Side-chain choices in a minibinder against an Enterobacteriaceae helix-turn-helix regulator

A phenylalanine on one of the target's helices was the landmark of this site, with side chains from a helix, a loop and a strand of the binder gathered around it. The target was a helix-turn-helix transcriptional regulator from Enterobacteriaceae, possibly just one domain of it, and the binder was a 94-residue minibinder. All structures and binding effects here were computed, and none was measured.

Target sequence: MKIKEIPDITHCVGCGLHCPTSDQKTIWAVLCENKKIIIWPEDNYFFSASLHHLVFRKYACKLPRGVIFVDFCIENLPLFIDIAWLEKLKNFEMSIVLVTDRSMKSMARYWFNRRKEIIAILVAGNERASFMKDAEDILRGKKVKPKGIVEITENEMQVLRMFGSGHSTSFIAQKINCSVKSVYNYQYSLCKKLGNLKRLEQLRLKHRVSW

Starting binder: MKSAEEVFKELRRMIEENALDDGDALIEAELKTKDGVYTASAYMGEDAWFVMWQLKLFLTRNNFRVVEDNDEEPPTFRVVNDDGDTVTVTMRRR

The two are predicted to dock like this:
Amino acid sequence: MKIKEIPDITHCVGCGLHCPTSDQKTIWAVLCENKKIIIWPEDNYFFSASLHHLVFRKYACKLPRGVIFVDFCIENLPLFIDIAWLEKLKNFEMSIVLVTDRSMKSMARYWFNRRKEIIAILVAGNERASFMKDAEDILRGKKVKPKGIVEITENEMQVLRMFGSGHSTSFIAQKINCSVKSVYNYQYSLCKKLGNLKRLEQLRLKHRVSW
Amino acid sequence: MKSAEEVFKELRRMIEENALDDGDALIEAELKTKDGVYTASAYMGEDAWFVMWQLKLFLTRNNFRVVEDNDEEPPTFRVVNDDGDTVTVTMRRR
């Protein structure tokens, strides 16, 4: 699997001015006393509109470095299998919140466990009131720890990366020094953790980007 | 695996559970299969954005993939499965 281009961050969504992230010279950016709020990637209108109406309109961001809300959904999975997306976002030195669907929460946990800039996981499949309360707590700087989320393991992530690159099960087994049976077991585990897929090939149906 | 019709019955329930008679947003969903066309709709208030997002997530969890997602008039997404069944969901304001 290849994603040659990692989406850019273009502007703050913390208020109606939508200040560019790279523009230090606007009078409004210089005078702004608010913490930056960013949504990334920017292309899911219903995600952005939901956060705007439920959260940004109601709660001020208290996080000292601002916050990036990541659309961590199954359609965006190819962005998240390697580190490149996080290296790009890390350059902004902001707190990162992964907003996940039920299919992606195990992968969100993988990154949360390994990267301190990711401060919380916010699960979209929850009741509206629960979602809003967690988002408010995050913006207030309260620690919101993920509960009951089983992570994708390092071996499972390596299997997924090589599957996405088109490698056979025998090649994968050779590369990670295990049996072909073990690769099938990792694939089975991945299927369960990624939303109870029947086969990993179903992931090709869920992407907005060619896999 | 659930049929597209079974998935759409649950989608209809999600739409109807969020209905608000005096809401200003009309959510309309349509399933097209080779065997028929099925519809569901309801008016909603400011919850409409959250519902649209949740409907999209629900469909992608049930073996549909997104083929259209736009914020133009009217805001719309469309999903398709391996059998060629499509679900289109729009939100219109009045």
């Amino acid at each position: 699997m290849k994603i040659k281009e990692i989406p850019d961050i273009t502007h703050c969504v913390g208020c109606g001015l939508h200040c560019p992230t790279s523009d230090q010279k606007t009078i409004w950016a210089v005078l702004c006393e608010n913490k930056k709020i960013i949504i990334w990637p920017e292309d899911n209108y219903f995600f952005s509109a939901s956060l705007h109406h439920l959260v940004f309109r109601k709660y001020a961001c208290k996080l000292p470095r601002g916050v990036i809300f990541v659309d961590f959904c199954i359609e965006n999975l190819p962005l998240f299998i390697d580190i490149a997306w996080l290296e790009k976002l890390k350059n902004f030195e902001m707190s990162i919140v992964l907003v996940t669907d039920r299919s992606m929460k195990s992968m969100a946990r993988y990154w949360f466990n390994r990267r301190k800039e990711i401060i919380a996981i916010l699960v979209a499949g929850n009741e509206r009131a629960s979602f809003m309360k967690d988002a408010e707590d995050i913006l207030r700087g309260k620690k919101v720890k993920p509960k009951g989320i089983v992570e994708i393991t390092e071996n499972e992530m390596q299997v997924l990366r090589m599957f996405g690159s088109g490698h056979s099960t025998s090649f994968i087994a050779q590369k990670i020094n295990c049996s072909v049976k073990s690769v099938y077991n990792y694939q089975y585990s991945l299927c369960k953790k990624l939303g109870n897929l029947k086969r990993l090939e179903q992931l090709r149906l869920k992407h907005r980007v060619s896999w | 695996m659930k049929s597209a019709e079974e998935v759409f019955k649950e989608l209809r329930r999600m739409i109807e559970e969020n209905a608000l008679d005096d809401g200003d947003a009309l959510i309309e969903a349509e399933l097209k299969t080779k065997d028929g066309v099925y519809t569901a709709s309801a008016y909603m208030g400011e919850d409409a954005w959250f519902v649209m997002w949740q409907l999209k997530l629900f469909l992608t969890r049930n073996n549909f993939r997104v083929v259209e997602d736009n914020d133009e008039e009217p805001p719309t997404f469309r999903v398709v499965n391996d059998d060629g069944d499509t679900v289109t969901v729009t939100m219109r304001r009045r």

In the starting model, the binder's helix 2 laid W49, M52 and W53 against that phenylalanine, target F46, and binder P75 and F77 joined them. Binder strand 3 reached target E75 and the region near the target's C-terminus. Each step was built on and compared with the reference, meaning the best design up to that point. Mutations are always in the binder, and target residues are marked as such.

1. Here's my read on T76I: probably a large loss in predicted affinity. T76 sat in strand 4 and only grazed target F46, yet with isoleucine there the binder could not be placed reliably on the target. So faint a contact doesn't explain the result. One possibility is that the mutation disturbed the neighbours P75 and F77, which both leaned on target F46. The starting design remained the reference.

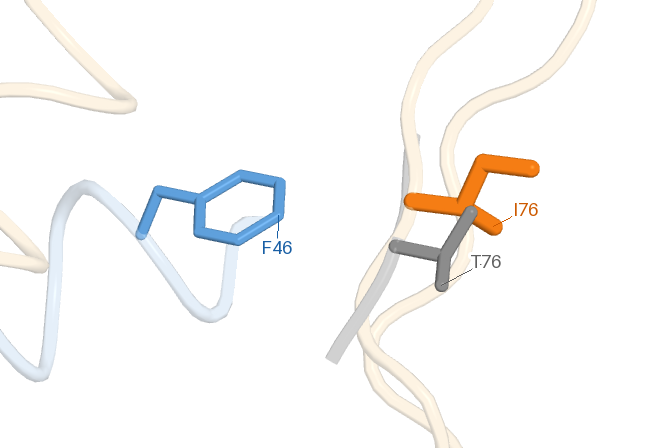
T76I beside target F46, with the old side chain in gray, the new one in orange and the target in blue. The close-ups each come from a single predicted structure, whose polar contacts are dashed; some don't hold up in repeat predictions, and the text doesn't count them.

2. Given M52F, the variant was expected to fall far short of the reference in binding the target. M52, in helix 2, had rested against target F46, and the phenylalanine variant gave no trustworthy bound arrangement. Methionine is slender and can bend around a neighbouring ring, so I suspect that a rigid aromatic group could not fit the same space. M52 stayed.

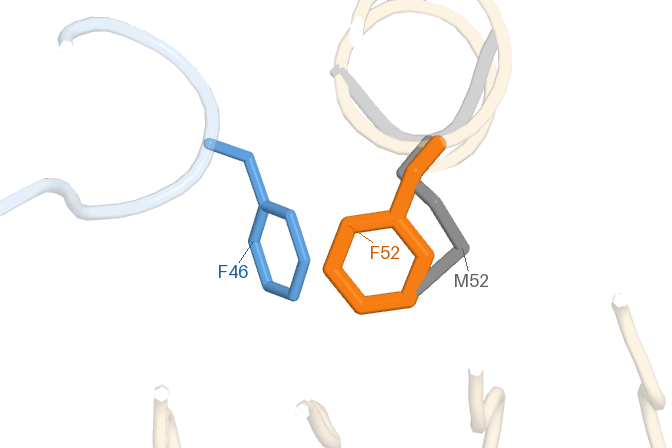
M52F next to target F46, with the variant laid onto the earlier design's pose.

3. With W49I, the binder was predicted to bind the target far better. The tryptophan, in helix 2, had lain against target Y45, F46, A49 and H53, with a hydrogen bond to target H53 and a backbone hydrogen bond to target S50. Isoleucine kept all of this except the bond to target H53. That bond was apparently dispensable, and a compact aliphatic group may have fitted the patch more comfortably than a broad indole. This variant became the reference.

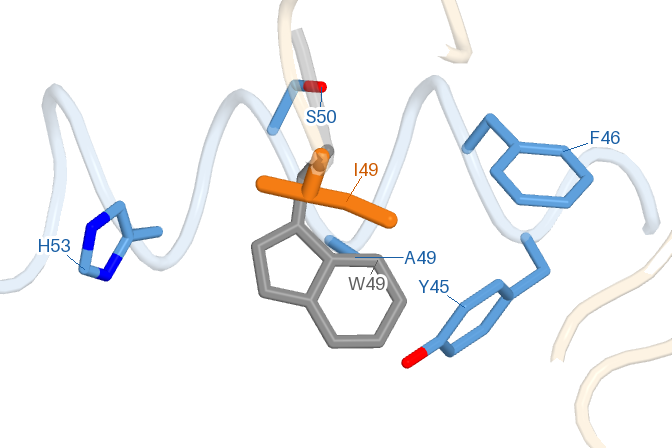
W49I among target Y45, F46, A49, S50 and H53.

4. On this prediction, E46L with I49H would make binding much weaker. Loop residue E46 had made a backbone hydrogen bond to target H53, whereas leucine found no lasting partner. H49 gained a hydrogen bond to target Y45 and still touched target A49 and H53, but it lost target F46, as did binder D69. A polar ring may be a poor substitute for isoleucine here, although the two mutations can't be judged separately. Neither was kept.

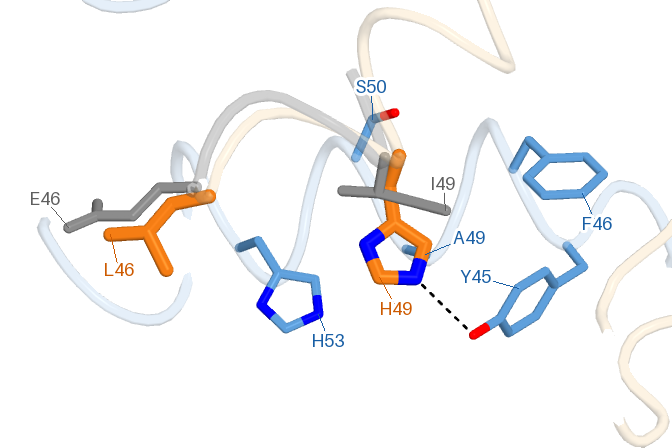
E46L and I49H with target Y45, F46, A49, S50 and H53.

5. R65Y had essentially no effect on computed binding. In strand 3, R65 had lain along target L205 and K206 and hydrogen-bonded to the backbone of that leucine. Tyrosine preserved the packing without the bond, which suggests that the bond was worth little or that the ring made up for it. The reference kept R65.

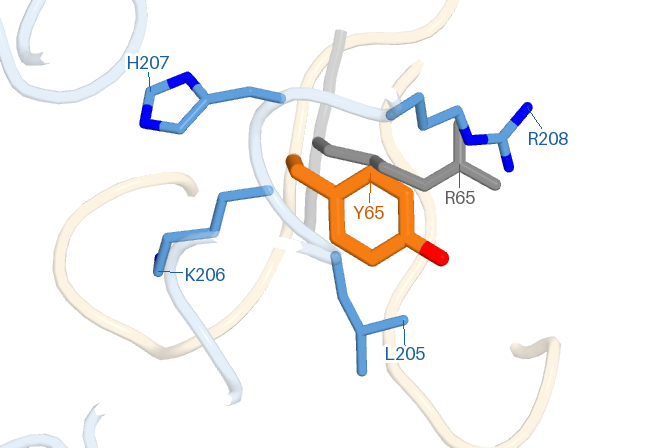
R65Y alongside target L205, K206, H207 and R208.

6. My read on I49P: probably a loss in modelled affinity. Isoleucine had covered target Y45, F46, A49 and H53, and of these proline reached only the alanine, though the backbone hydrogen bond to target S50 survived. Binder F50 picked up contacts with target S50, while D69 came away from target F46. Proline probably covered too little of the aromatic patch, and its constrained backbone may also have suited the helix less well. I49 was retained.

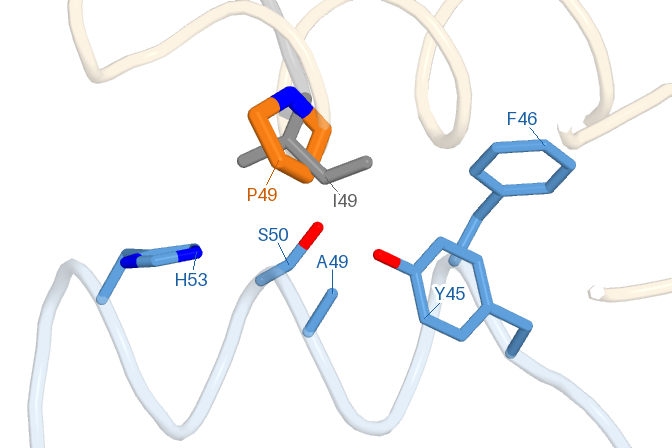
I49P facing target Y45, F46, A49, S50 and H53.

7. Given D69Q and D71G, the variant was expected to surpass the reference in binding. D69, in strand 3, had sat against target F46, and loop residue D71 against target Y45. Afterwards Q69 hydrogen-bonded to the backbone of target D43, and G71 hardly met target Y45. Carboxylates are costly to shield from water, so removing them from beside aromatic rings and an acidic target residue plausibly helped, as might the new bond. Neither mutation can take the credit alone, and both went into the new reference.

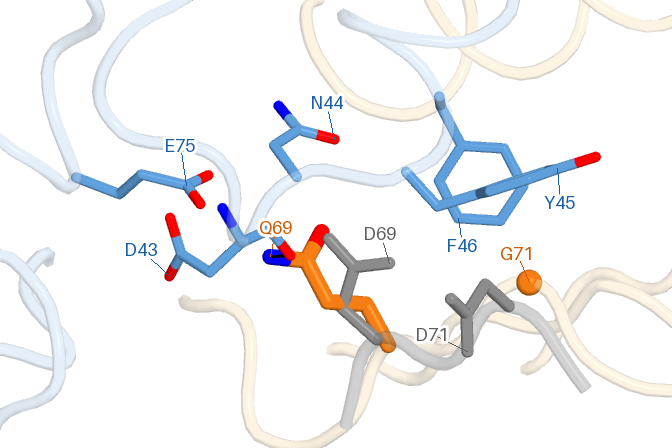
D69Q and D71G near target D43, N44, Y45, F46 and E75.

8. With N70Y, the binder was predicted to bind about equally well. N70, in strand 3, had only brushed target Y45 and F46, and tyrosine did no more than brush the latter. The position seemed too peripheral for the added ring to find useful surface. The mutation was not carried forward.

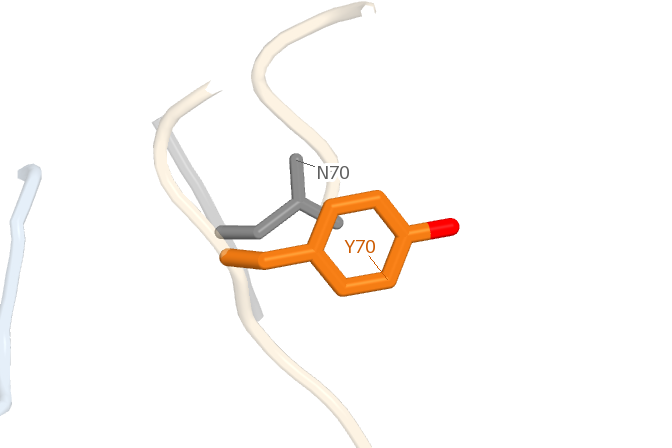
N70Y, with no target residue close enough to be drawn.

9. By the prediction, Q69H together with G71F would make binding far weaker. H69 gave up the hydrogen bond to the backbone of target D43 and touched target W211 instead. F71 spread over target D43, N44, Y45 and F46, where glycine had made almost no contact. The lost bond, crowding by the ring or the loss of glycine's flexibility could each have outweighed that extra surface. Q69 and G71 stayed.

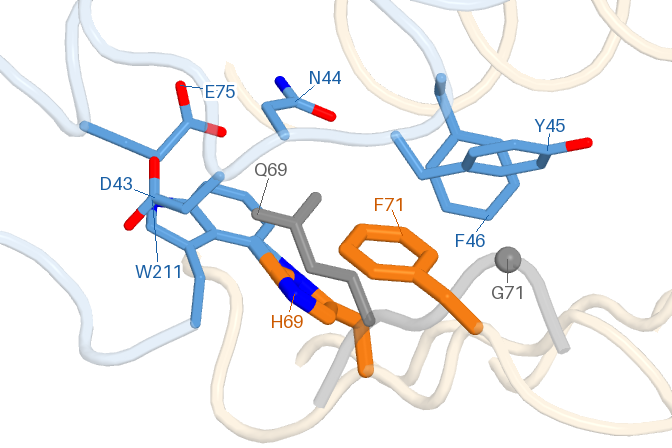
Q69H and G71F with target D43, N44, Y45, F46 and W211.

10. K56Y improved predicted binding. K56, in helix 2, had formed a hydrogen bond with target N44 and a salt bridge with target E75. Tyrosine gave up the salt bridge but both bonded to target N44 and packed against it. Elsewhere, T60 settled against target E75, N63 hydrogen-bonded to target Q202, and Q69 added a bond to the backbone of target Y45. My inference is that the ring seated this region more snugly, which mattered more than the charge pair. The variant became the reference.

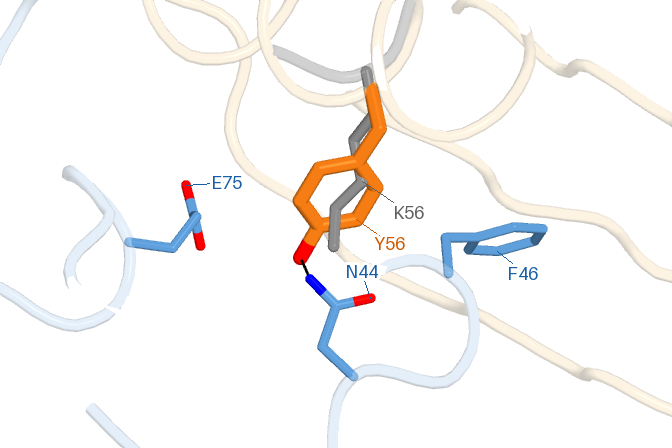
K56Y beside target N44, F46 and E75.

11. Here's how I read F50Y: probably no real difference in predicted affinity. F50, in helix 2, had rested on target L54 and R128. Tyrosine did the same and added a hydrogen bond to the backbone of target N126, while binder D47 gained one to target H53. New hydrogen bonds often just replace bonds to water, which may be why these brought no benefit. F50 stayed.

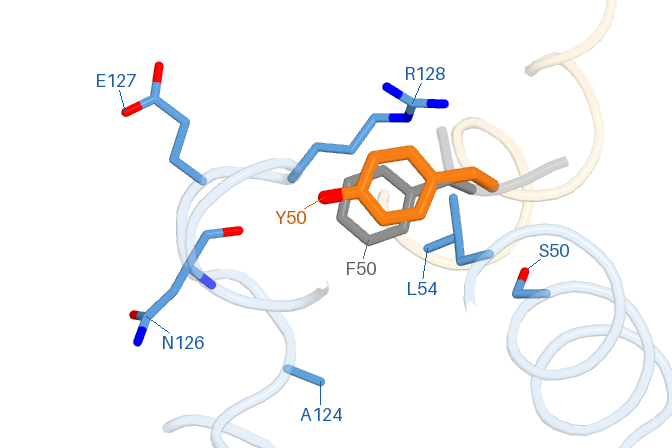
F50Y near target S50, L54, N126 and R128.

12. Given M52L, the variant was expected to fall short of the reference in binding. Leucine met target F46 just as methionine had, so the contacts alone don't account for the drop. Taken with M52F, it suggested that this helix position needed a flexible, unbranched chain, and that being hydrophobic was not enough. The mutation was dropped.

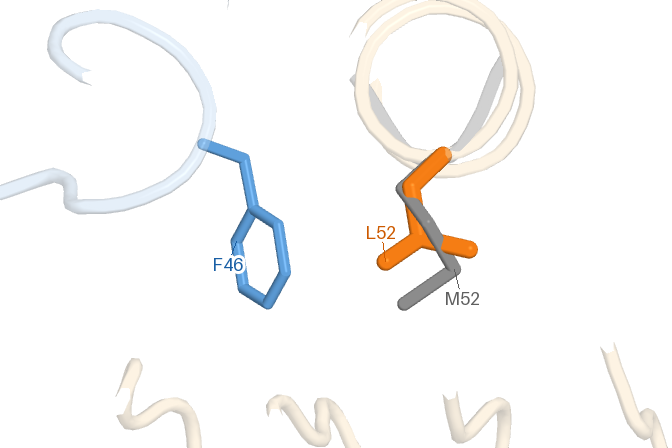
M52L against target F46.

13. With V66I, the binder was predicted to bind the target less well. Valine and isoleucine both leaned on target E75 from strand 3. The differences lay elsewhere: Y56 lost its hydrogen bond to target N44, and D47 gained one to target H53. The extra carbon may have nudged the interface enough to displace the tyrosine. V66 was retained.

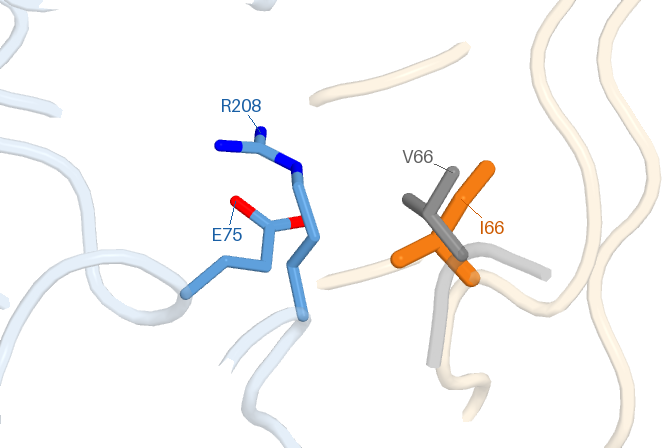
V66I with target E75 and R208.

14. On this prediction, G71F alone would make binding weaker. Phenylalanine turned the loop's glancing contact with target Y45 into real packing, but Q69 lost its hydrogen bonds to the backbone of target D43 and Y45. Bulk at position 71 seemed to come at the glutamine's expense. That could have contributed to step 9 as well, although the reference was different then. G71 stayed.

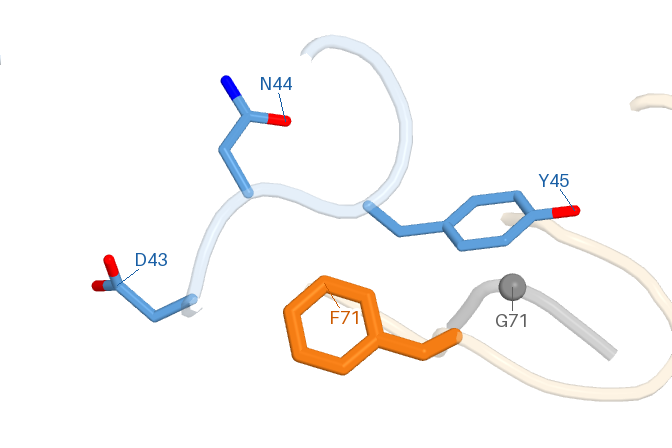
G71F beside target D43, N44 and Y45.

15. F50E left computed binding about where it was. Glutamate still touched target L54 and replaced the ring's packing against target R128 with a salt bridge. D47 also gained a hydrogen bond to target H53, and Q69 came against target F46. Arginine offers both a surface to lie on and a charge to pair with, and here either appeared to serve. The reference was unchanged.

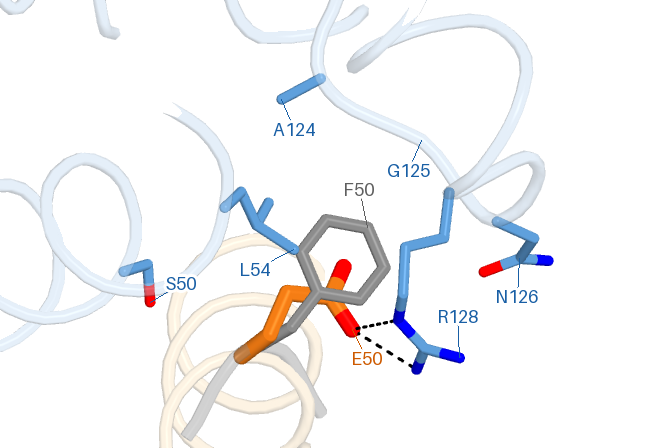
F50E near target S50, L54, N126 and R128.

16. My read on F50M with N70M: probably a large loss in modelled affinity. M50 left target L54 and lay among target S50, H53, R128, F131 and M132. M70 pressed on target N44 and F46, where asparagine had only skimmed the latter. Binder N18 and Q54 gained hydrogen bonds to target R128, but Q54 lost its bond to the backbone of target A124, and Y56 lost its hold on target N44. The new contacts may have displaced more useful ones, though neither mutation was tested alone. Both were discarded.

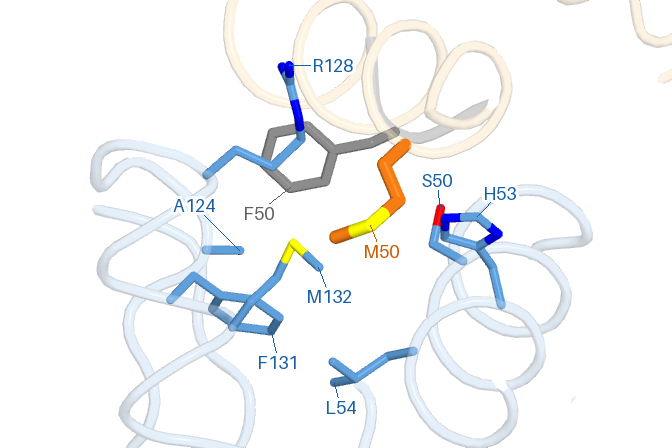
F50M among target S50, H53, L54, R128, F131 and M132.

17. Given W53S, the variant was expected to bind far more weakly than the reference. From helix 2, W53 had filled a largely hydrophobic pocket formed by target F46, F47, S50, V99, A124 and F131. Serine touched only target F46 and F47 and made a backbone hydrogen bond to target N44, and the binder sat differently on the target. A small polar group can't fill the space of an indole, so I take the tryptophan to have been an anchor for the pose. W53 stayed.

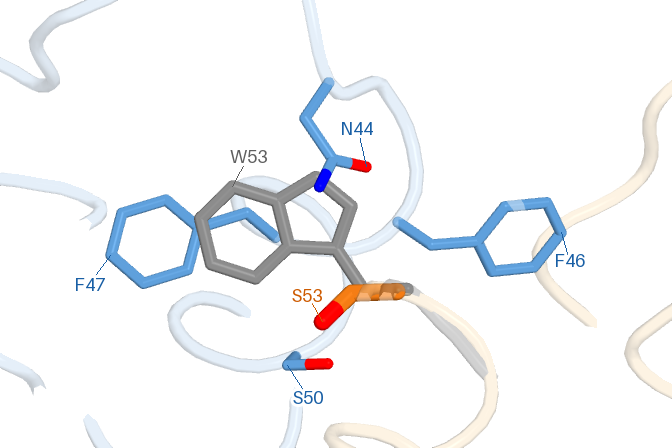
W53S with target N44, F46, F47 and S50, the old binder laid onto the new pose.

18. With R65M and D82L, the binder was predicted to bind about as well as before. R65, in strand 3, had been close to the like charge of target R204, while loop residue D82 formed a salt bridge with that same arginine. Afterwards M65 lay against target K206 and L82 against target L205. Removing a repulsion and an attraction together may have roughly cancelled out, or this edge may simply have mattered little. Neither mutation was kept.

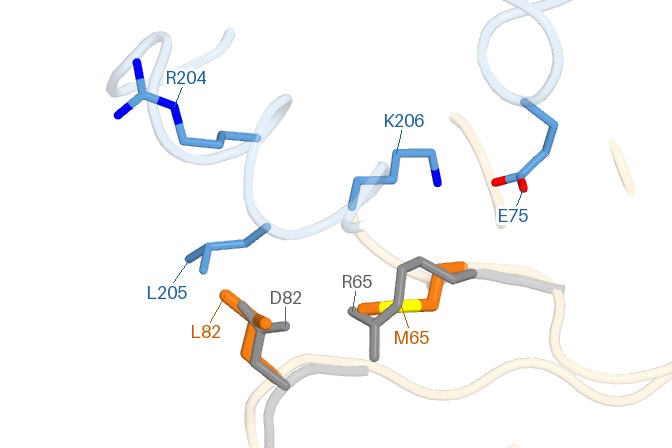
R65M and D82L near target E75, R204, L205 and K206.

The best design overall was the one from step 10, carrying W49I, K56Y, D69Q and D71G. It was predicted to bind far better than the start, and its interface was modelled with confidence.

Final binder: MKSAEEVFKELRRMIEENALDDGDALIEAELKTKDGVYTASAYMGEDAIFVMWQLYLFLTRNNFRVVEQNGEEPPTFRVVNDDGDTVTVTMRRR

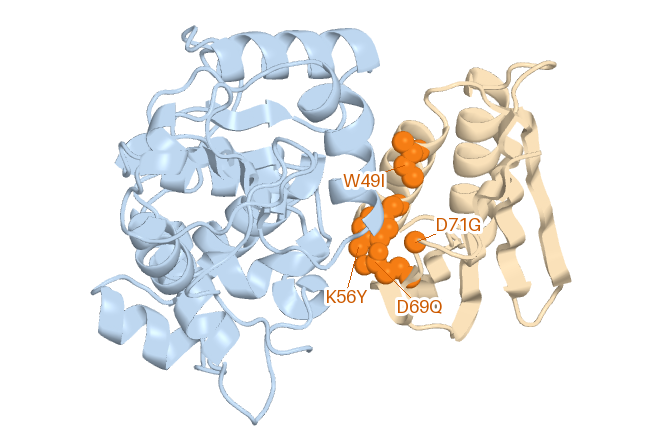
The whole final complex, with the target in pale blue, the binder in pale orange and the side chains that differ from the start as orange spheres.

So what did this target want from a binder? The predictions favored a closely fitted hydrophobic core on helix 2: tryptophan at 53 in the pocket beside target F46, flexible methionine at 52, and a medium-sized aliphatic residue, isoleucine, at 49. Next to that core, they favored neutral hydrogen-bonding groups facing target D43 to Y45, namely tyrosine at 56 and glutamine at 69, the latter accompanied by glycine at 71. They allowed more freedom at binder position 50, where phenylalanine, tyrosine and glutamate all kept contact with target L54 and R128, and at 65 and 82 near the target's C-terminal region.

The predictions argued against serine at 53, proline at 49, a branched or aromatic chain at 52, a bulky ring at 71, and even the modest change to isoleucine at 66 or 76. Above all, they favored keeping the fit around target F46 and the nearby hydrogen bonds over adding contact for its own sake.